# Side-chain chemistry at a helical interface with a MazG domain protein

A helical surface that mixes hydrocarbon with charged and amide groups poses a problem of selective burial: a binder must cover the greasy parts without stranding polar atoms away from water. The site examined here belongs to a MazG nucleotide pyrophosphohydrolase domain-containing protein from Flavobacteriia, and a 67-residue minibinder approaches it with two helices. All structures and binding outcomes are computed, and none is an experimental measurement.

Target sequence: MNEFDNNKERMKDEMDKFISELNAILPRYSLLLKQEELSDAEISELGEIEYFLIEISGKIHQAKRMLDNDLFGLSLDLYYKLKQRAKIGDIKAKKKLDQMRETFKESLKGETIILWN

Starting binder: MSYRERLKRRWILLIAKIILLLAEMFAKENKPELQEAYDNLMEMIRNNPPSPEIERLAREIKEILDQ

Predicted structure:
């Protein structure tokens, strides 16, 4: 596994931790949102949860930007290498190529939206 | 709309944006934990009628999870 794949897996492992943290708090948050009357302590708890969610959002955005930036220069070279291998029947290369095509679609979609502004 | 209702919509919007980002990162992967997060979001929406933006985000999340 090359350094690019290792960094991607570390990033995904960190995001898995955020998913777990999210699922730990969302039921409590949902319960608090259903209440018509909230104590001062419950209002404070909602604020703490909101602050935590904002921090997670920032970290996820940063992780996505880092992955997209790391992929840009390397992914063109890797894309053409995988395309060549897939053309001659390398099934592992084809699976990787399909995965990279999904990443390119998301990156181009973001850049296209910015340009259309 | 009351201050509390506006605050609740803001909170649900933040959660929807977070779940969408995570769903995009794990697109086409089998992640039951993301389905669990989406189910919690839909429970919040059921109890607090959503804005058009929240509805759009929820649809986007579901489309990714159904891949």
């Amino acid at each position: 596994m090359n350094e690019f794949d290792n960094n991607k897996e570390r990033m995904k492992d960190e995001m898995d931790k955020f998913i777990s943290e999210l699922n730990a708090i969302l039921p409590r948050y949902s319960l608090l949102l259903k209440q018509e009357e909230l104590s001062d302590a419950e209002i404070s708890e909602l604020g703490e949860i909101e602050y935590f969610l904002i921090e997670i959002s920032g970290k996820i955005h940063q992780a996505k930007r880092m992955l997209d930036n790391d992929l840009f220069g390397l992914s063109l070279d890797l894309y053409y290498k995988l395309k060549q291998r897939a053309k001659i029947g390398d099934i592992k290369a084809k699976k990787k190529l399909d995965q990279m095509r999904e990443t390119f679609k998301e990156s181009l979609k973001g850049e296209t939206i910015i340009l259309w502004n | 709309m009351s201050y509390r209702e506006r605050l609740k919509r803001r909170w649900i919007l933040l959660i929807a944006k977070i779940i969408l980002l995570l769903a995009e990162m794990f697109a086409k992967e089998n992640k039951p934990e993301l389905q669990e997060a989406y189910d919690n979001l839909m429970e919040m929406i059921r109890n607090n009628p959503p804005s058009p933006e929240i509805e759009r985000l929820a649809r986007e999340i579901k489309e990714i999870l159904d891949q």

Substitutions are always in the binder. Each mutant is built on, and compared with, the baseline: the best design up to that point.

## Contacts along the two helices

In the starting design, binder E29 forms a salt bridge with target K12, and binder L34 rests against target I19. The mutant E29L + L34R ranks far lower, with no reliably predicted binding mode. It removes a charge pair and puts a charge at a hydrophobic contact, and either could be responsible.

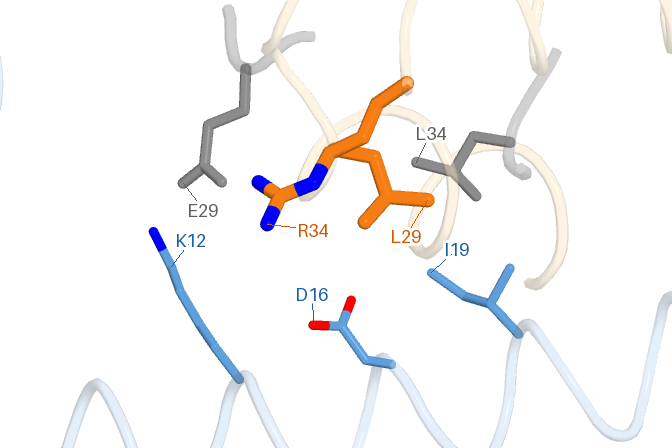
E29L + L34R overlaid on the baseline pose near target K12, D16 and I19, with old side chains gray, new ones orange and target residues blue. Here and below, any dashes link polar atoms that lie close in one sampled model; the text follows the consensus of the predictions, so the two can differ.

W11Y replaces an indole that touches target Y29, L33, L46 and E50 and hydrogen-bonds to E50. The substitution is expected to hurt greatly, and the binder can no longer be placed with confidence. Tyrosine's smaller ring and projecting hydroxyl may suit this largely nonpolar patch poorly.

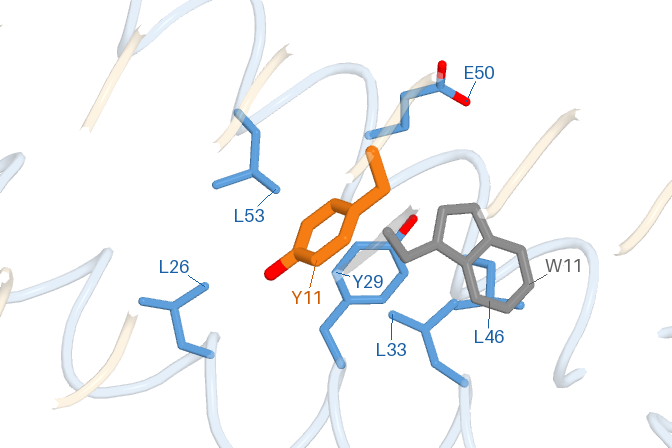
W11Y among target Y29, L33, L46 and E50.

Binder E33 hydrogen-bonds through its backbone to target N23. E33Y comes out far behind in the prediction. The backbone bond survives and the ring reaches target I19, but binder F26 loses I19 and the bridge from binder E29 to target K12 breaks. The ring may disturb its neighbours, although the contacts hardly explain so large a penalty.

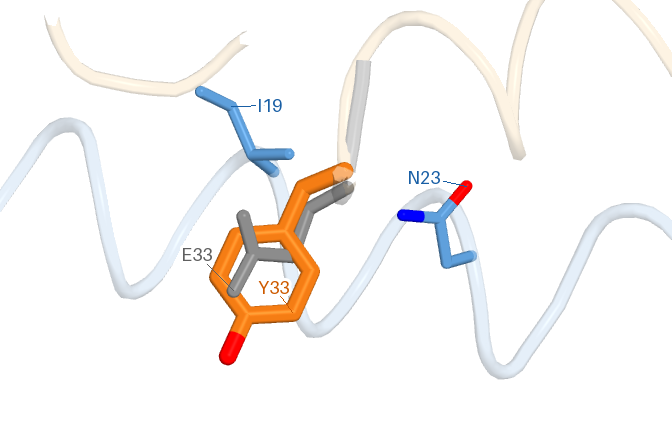
E33Y beside target I19 and N23.

L21D + M44Q alters both helices: binder L21 lies against target I60, H61 and K64, and binder M44 against target L26, Y29 and S30. The pair is greatly inferior by the score and yields no dependable pose. Both substitutions put polar groups against hydrocarbon, a probable cost that cannot be apportioned between them.

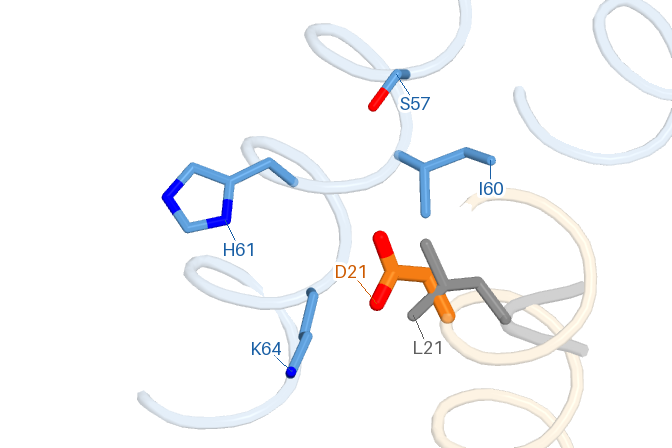
L21D facing target S57, I60, H61 and K64.

The ring of binder F26 spreads across target K12, M15, D16 and I19. With F26V, the design ranks far lower and its position on the target becomes uncertain. Valine is hydrophobic too, but probably too short to cover this surface.

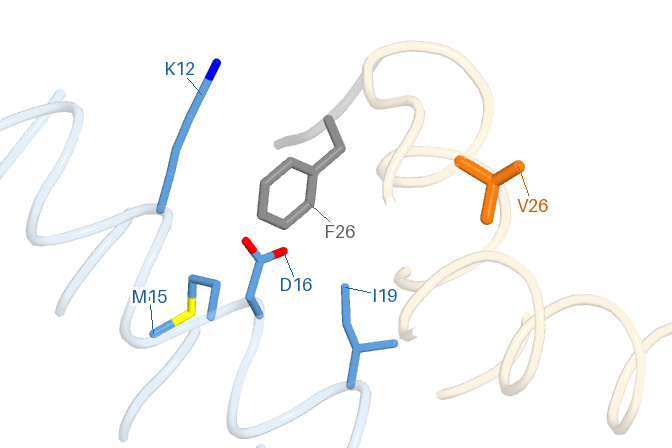
F26V overlaid on the baseline pose with target K12, M15, D16 and I19.

A37F enlarges a residue whose backbone hydrogen-bonds to target N23. The predicted loss is large, and no trustworthy arrangement of the complex emerges. Where the backbone approaches so closely, there is probably no room for a phenyl ring.

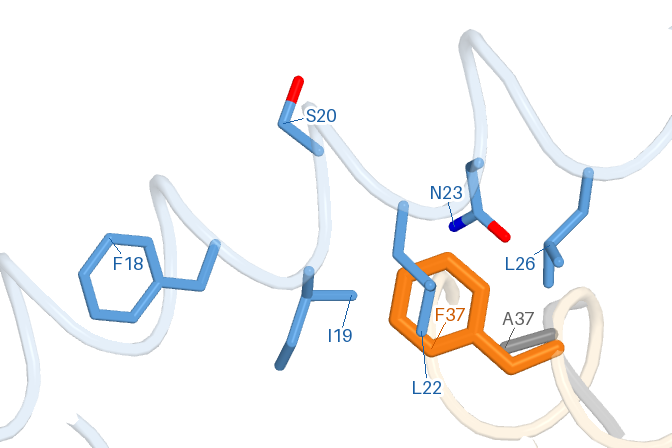
A37F overlaid on the baseline pose near target I19, L22, N23 and L26.

I18M + A37F combines that ring with a change at binder I18, which meets target L53 and S57. This mutant also falls far behind in the prediction, again without a secure pose. Since A37F alone does as much, little can be learned about methionine at position 18.

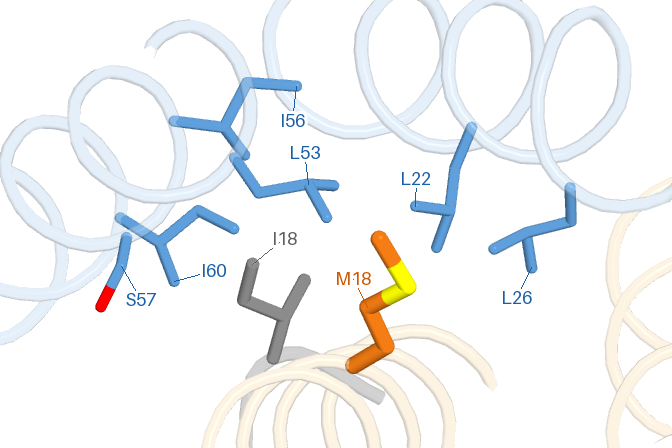
I18M overlaid on the baseline pose near target L53, I56, S57 and I60.

## Around target N23 and the neighbouring helical faces

E36Q removes the charge from a side chain lying against target N23. The mutant is superior by the score and becomes the baseline. Q36 keeps that contact, while binder N40 gains a hydrogen bond to N23. On the first helix, W11 trades target L33 and L46 for I54, and I18 reaches target I56. A neutral amide may be cheaper to bury here than a carboxylate, allowing the binder to settle differently.

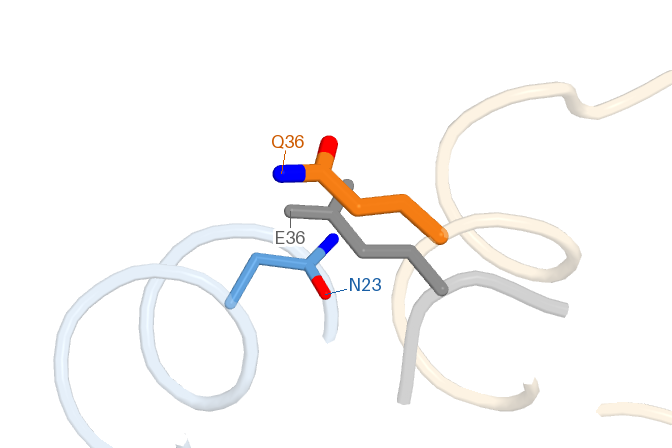
E36Q next to target N23.

Besides its bond to target N23, binder N40 touches target L26 and P27. N40F ranks lower. The ring retains L26 and P27 but cannot make the hydrogen bond, and the recently gained contacts with target I54 and I56 disappear. A compact polar residue seems to fit better than a large hydrophobic one.

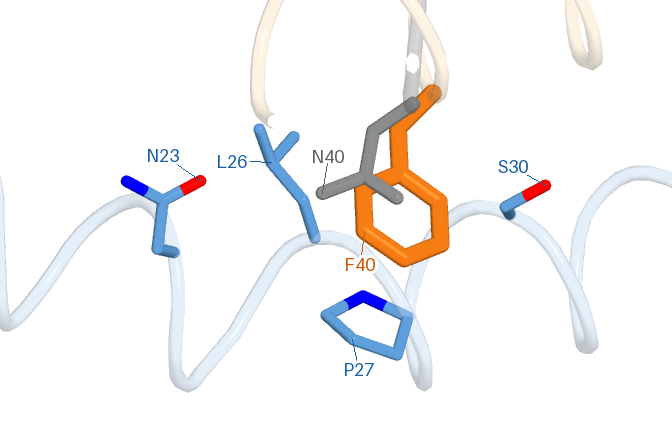
N40F with target N23, L26, P27 and S30.

W11Y is now tested on the baseline carrying Q36, where the tryptophan touches target Y29, E50 and I54 and hydrogen-bonds to E50. Once more it is expected to hurt severely. The binder shifts, and of those partners tyrosine keeps only Y29, suggesting that its poor fit persists across backgrounds.

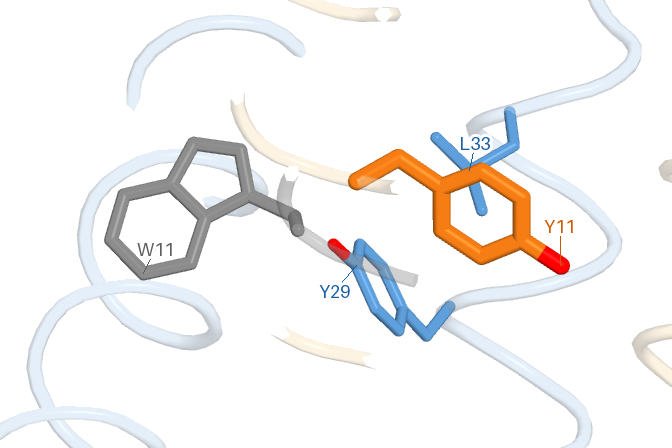
W11Y near target Y29 and L33, with the previous binder overlaid on the new pose.

L22H + E29M replaces a leucine nestled among target M15, I19 and I60, together with the glutamate paired to target K12. The mutant is far inferior by the score, and its docking is unresolved. A polar imidazole in a hydrophobic cluster is a plausible cause, but so is the missing charge pair.

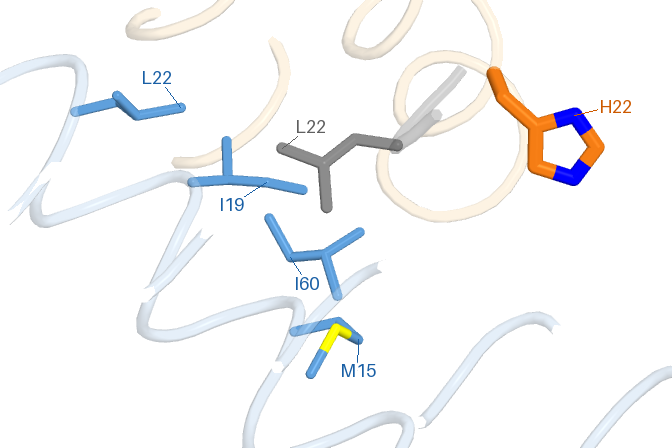
L22H overlaid on the baseline pose among target M15, I19, L22 and I60.

## The connecting loop and the flanks of the interface

Binder N30, in the loop between the helices, has no consistent partner on the target. N30L comes out ahead in the prediction and is carried forward. Leucine lies against target K12, D16 and I19. Binder F26 gives up I19 for target K8 and M11, and binder E29 moves its salt bridge from target K12 to K8. The gain probably reflects added nonpolar coverage, including the hydrocarbon stem of K12.

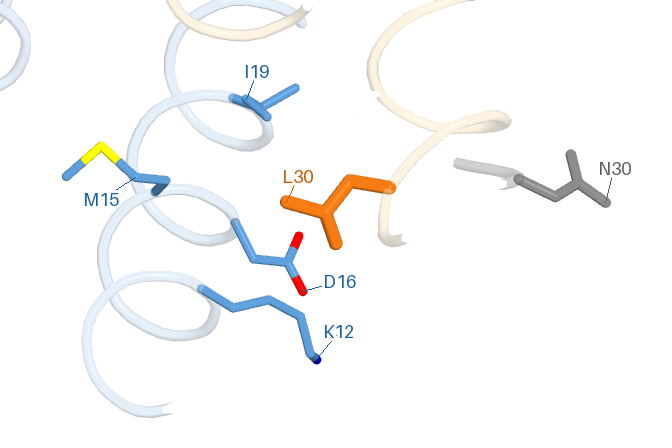
N30L near target K12, M15, D16 and I19, with the previous binder overlaid on the new pose.

N40K lengthens and charges the residue that bonds to target N23 and touches L26 and P27. It ranks lower than the baseline. Lysine preserves those interactions, but binder Q36 loses target N23 and binder M25 loses target L67. The hydrogen bond alone is thus apparently insufficient: as with phenylalanine, a larger side chain may crowd the site.

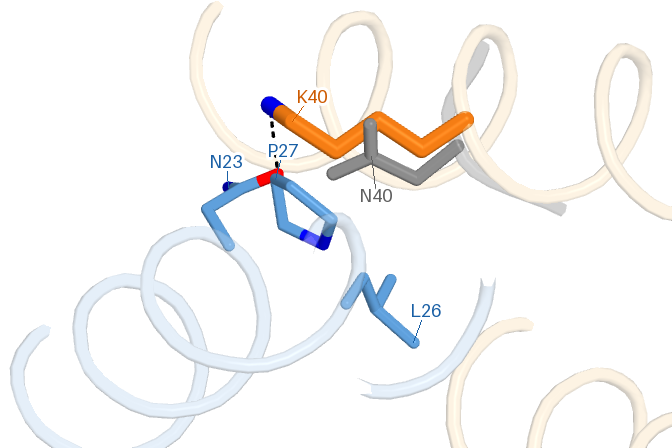
N40K with target N23, L26 and P27.

R4L + M25R changes separate parts of the first helix. Binder R4 hydrogen-bonds to the backbone of target Q35 and E36, while binder M25 touches target K64 and L67 and makes a backbone bond to target K8. The prediction puts this mutant far behind. L4 touches target L38 but forfeits the hydrogen bonds, and R25 pairs with target D68 while sitting close to positively charged K64. Either the lost bonds or the repulsion could outweigh the new contacts.

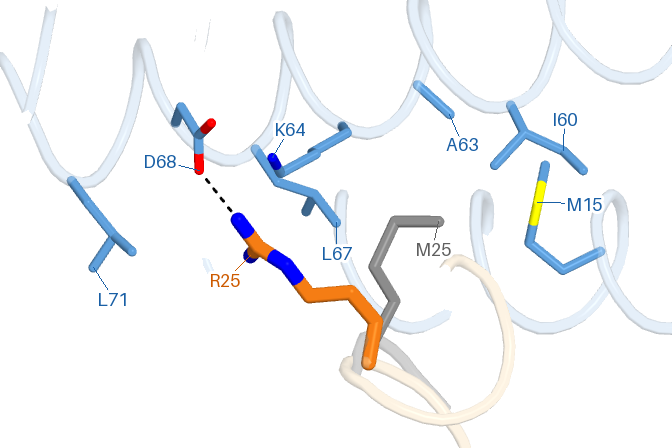
M25R near target K64, L67 and D68.

In L7R + M44L, the original L7 has no lasting target contact, whereas M44 meets target Y29 and S30. Together the substitutions are expected to help, and both enter the baseline. R7 forms a salt bridge with target E50, and L44 keeps only S30. Binder N47 also gains a hydrogen bond to S30, and binder I18 reaches target I60. The new charge pair is an attractive explanation, but neither substitution is tested alone.

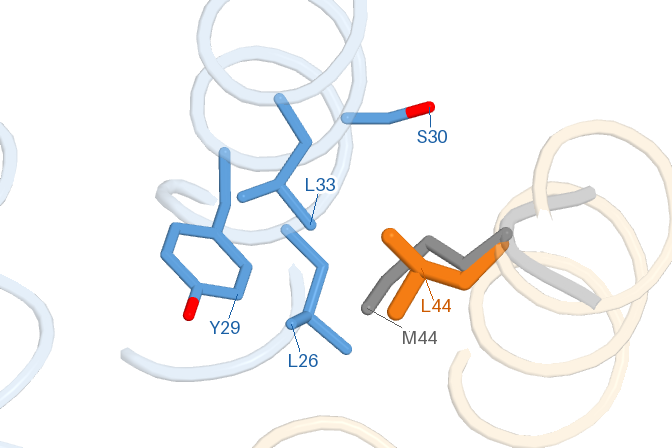
M44L beside target L26, Y29, S30 and L33.

## The amino-terminal segment and the aromatic contacts

Y3E + R6K changes binder residues that do not steadily engage the target. The mutant ranks level with the baseline and is not retained. Neither replacement finds a partner, consistent with positions that face away from the site.

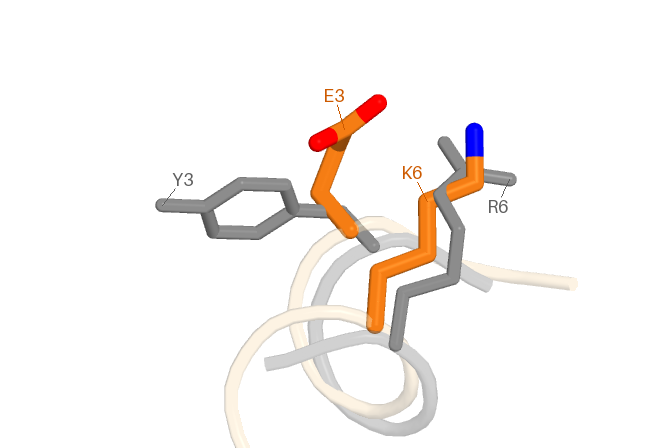
Y3E + R6K, with no target residue close enough to be drawn.

F26I + Q36E replaces the ring now covering target K8, M11, K12 and M15, and restores the glutamate beside target N23. It ranks far lower. The pose shifts and I26 holds no stable contact, although E36 hydrogen-bonds to N23. The valine result suggests that a short, branched residue cannot replace F26, but reversing a favourable substitution may contribute as well.

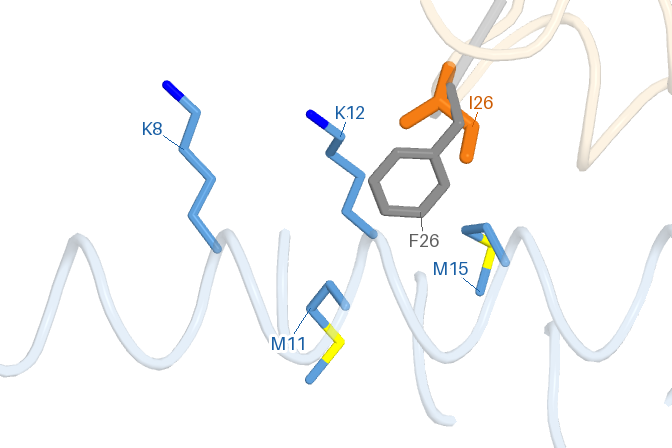
F26I with target K8, M11, K12 and M15.

W11F + L34I alters the tryptophan, which now touches target Y29, E50, L53 and I54 without a hydrogen bond, and the leucine against target I19. The score is essentially unchanged, so the baseline stands. F11 keeps all these partners except Y29, and I34 keeps I19. Although the background differs, tolerance of phenylalanine suggests that tyrosine's hydroxyl, more than its size, is the liability.

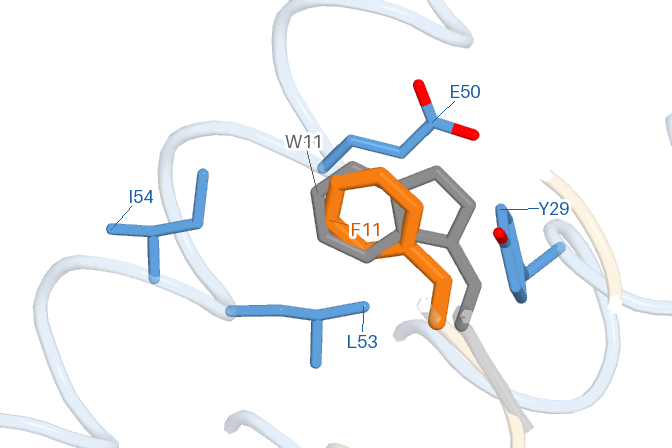
W11F among target Y29, E50, L53 and I54.

## What the target asks of a binder

The best design carries L7R, N30L, E36Q and M44L. It ranks far higher than the starting binder, and its interface is predicted with confidence.

Final binder: MSYRERRKRRWILLIAKIILLLAEMFAKELKPELQQAYDNLMELIRNNPPSPEIERLAREIKEILDQ

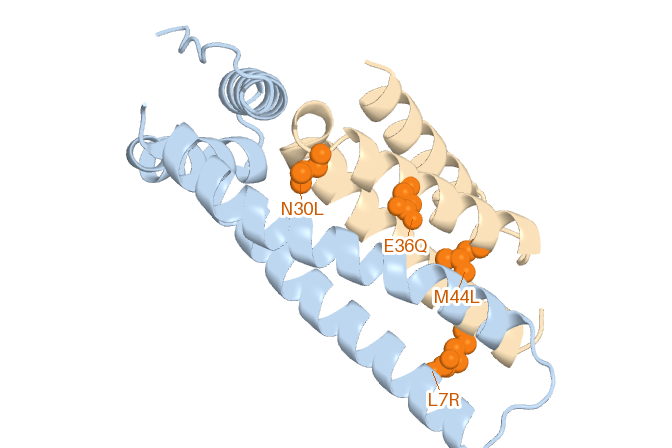
The final complex, with the target pale blue, the binder pale orange and side chains that differ from the start as orange spheres.

The predictions favor a hydrophobic first helix with an aromatic residue toward each end. Binder position 11 takes tryptophan or, apparently, phenylalanine against target E50, L53 and I54, and position 26 favors phenylalanine over target M11 and M15. Between them, binder L14, I15, I18, L21, L22 and M25 cover a surface that includes target L26, L53, I60 and L67. Leucine at loop position 30 extends that coverage over target I19, which leucine or isoleucine at 34 also meets.

Around target N23, the favored binder residues are uncharged: glutamine at 36, alanine at 37 and asparagine at 40. At the margins, the best model pairs binder R7 with target E50 and binder E29 with target K8, and bonds binder R4 to the target backbone, though none of these contributions is isolated.

The predictions disfavor tyrosine at 11 or 33, short branched residues at 26, a phenyl ring at 37, and phenylalanine or lysine at 40. Polar or charged replacements at 21, 22, 25 and 34 also appear best avoided, with the caution that each is seen only alongside another substitution.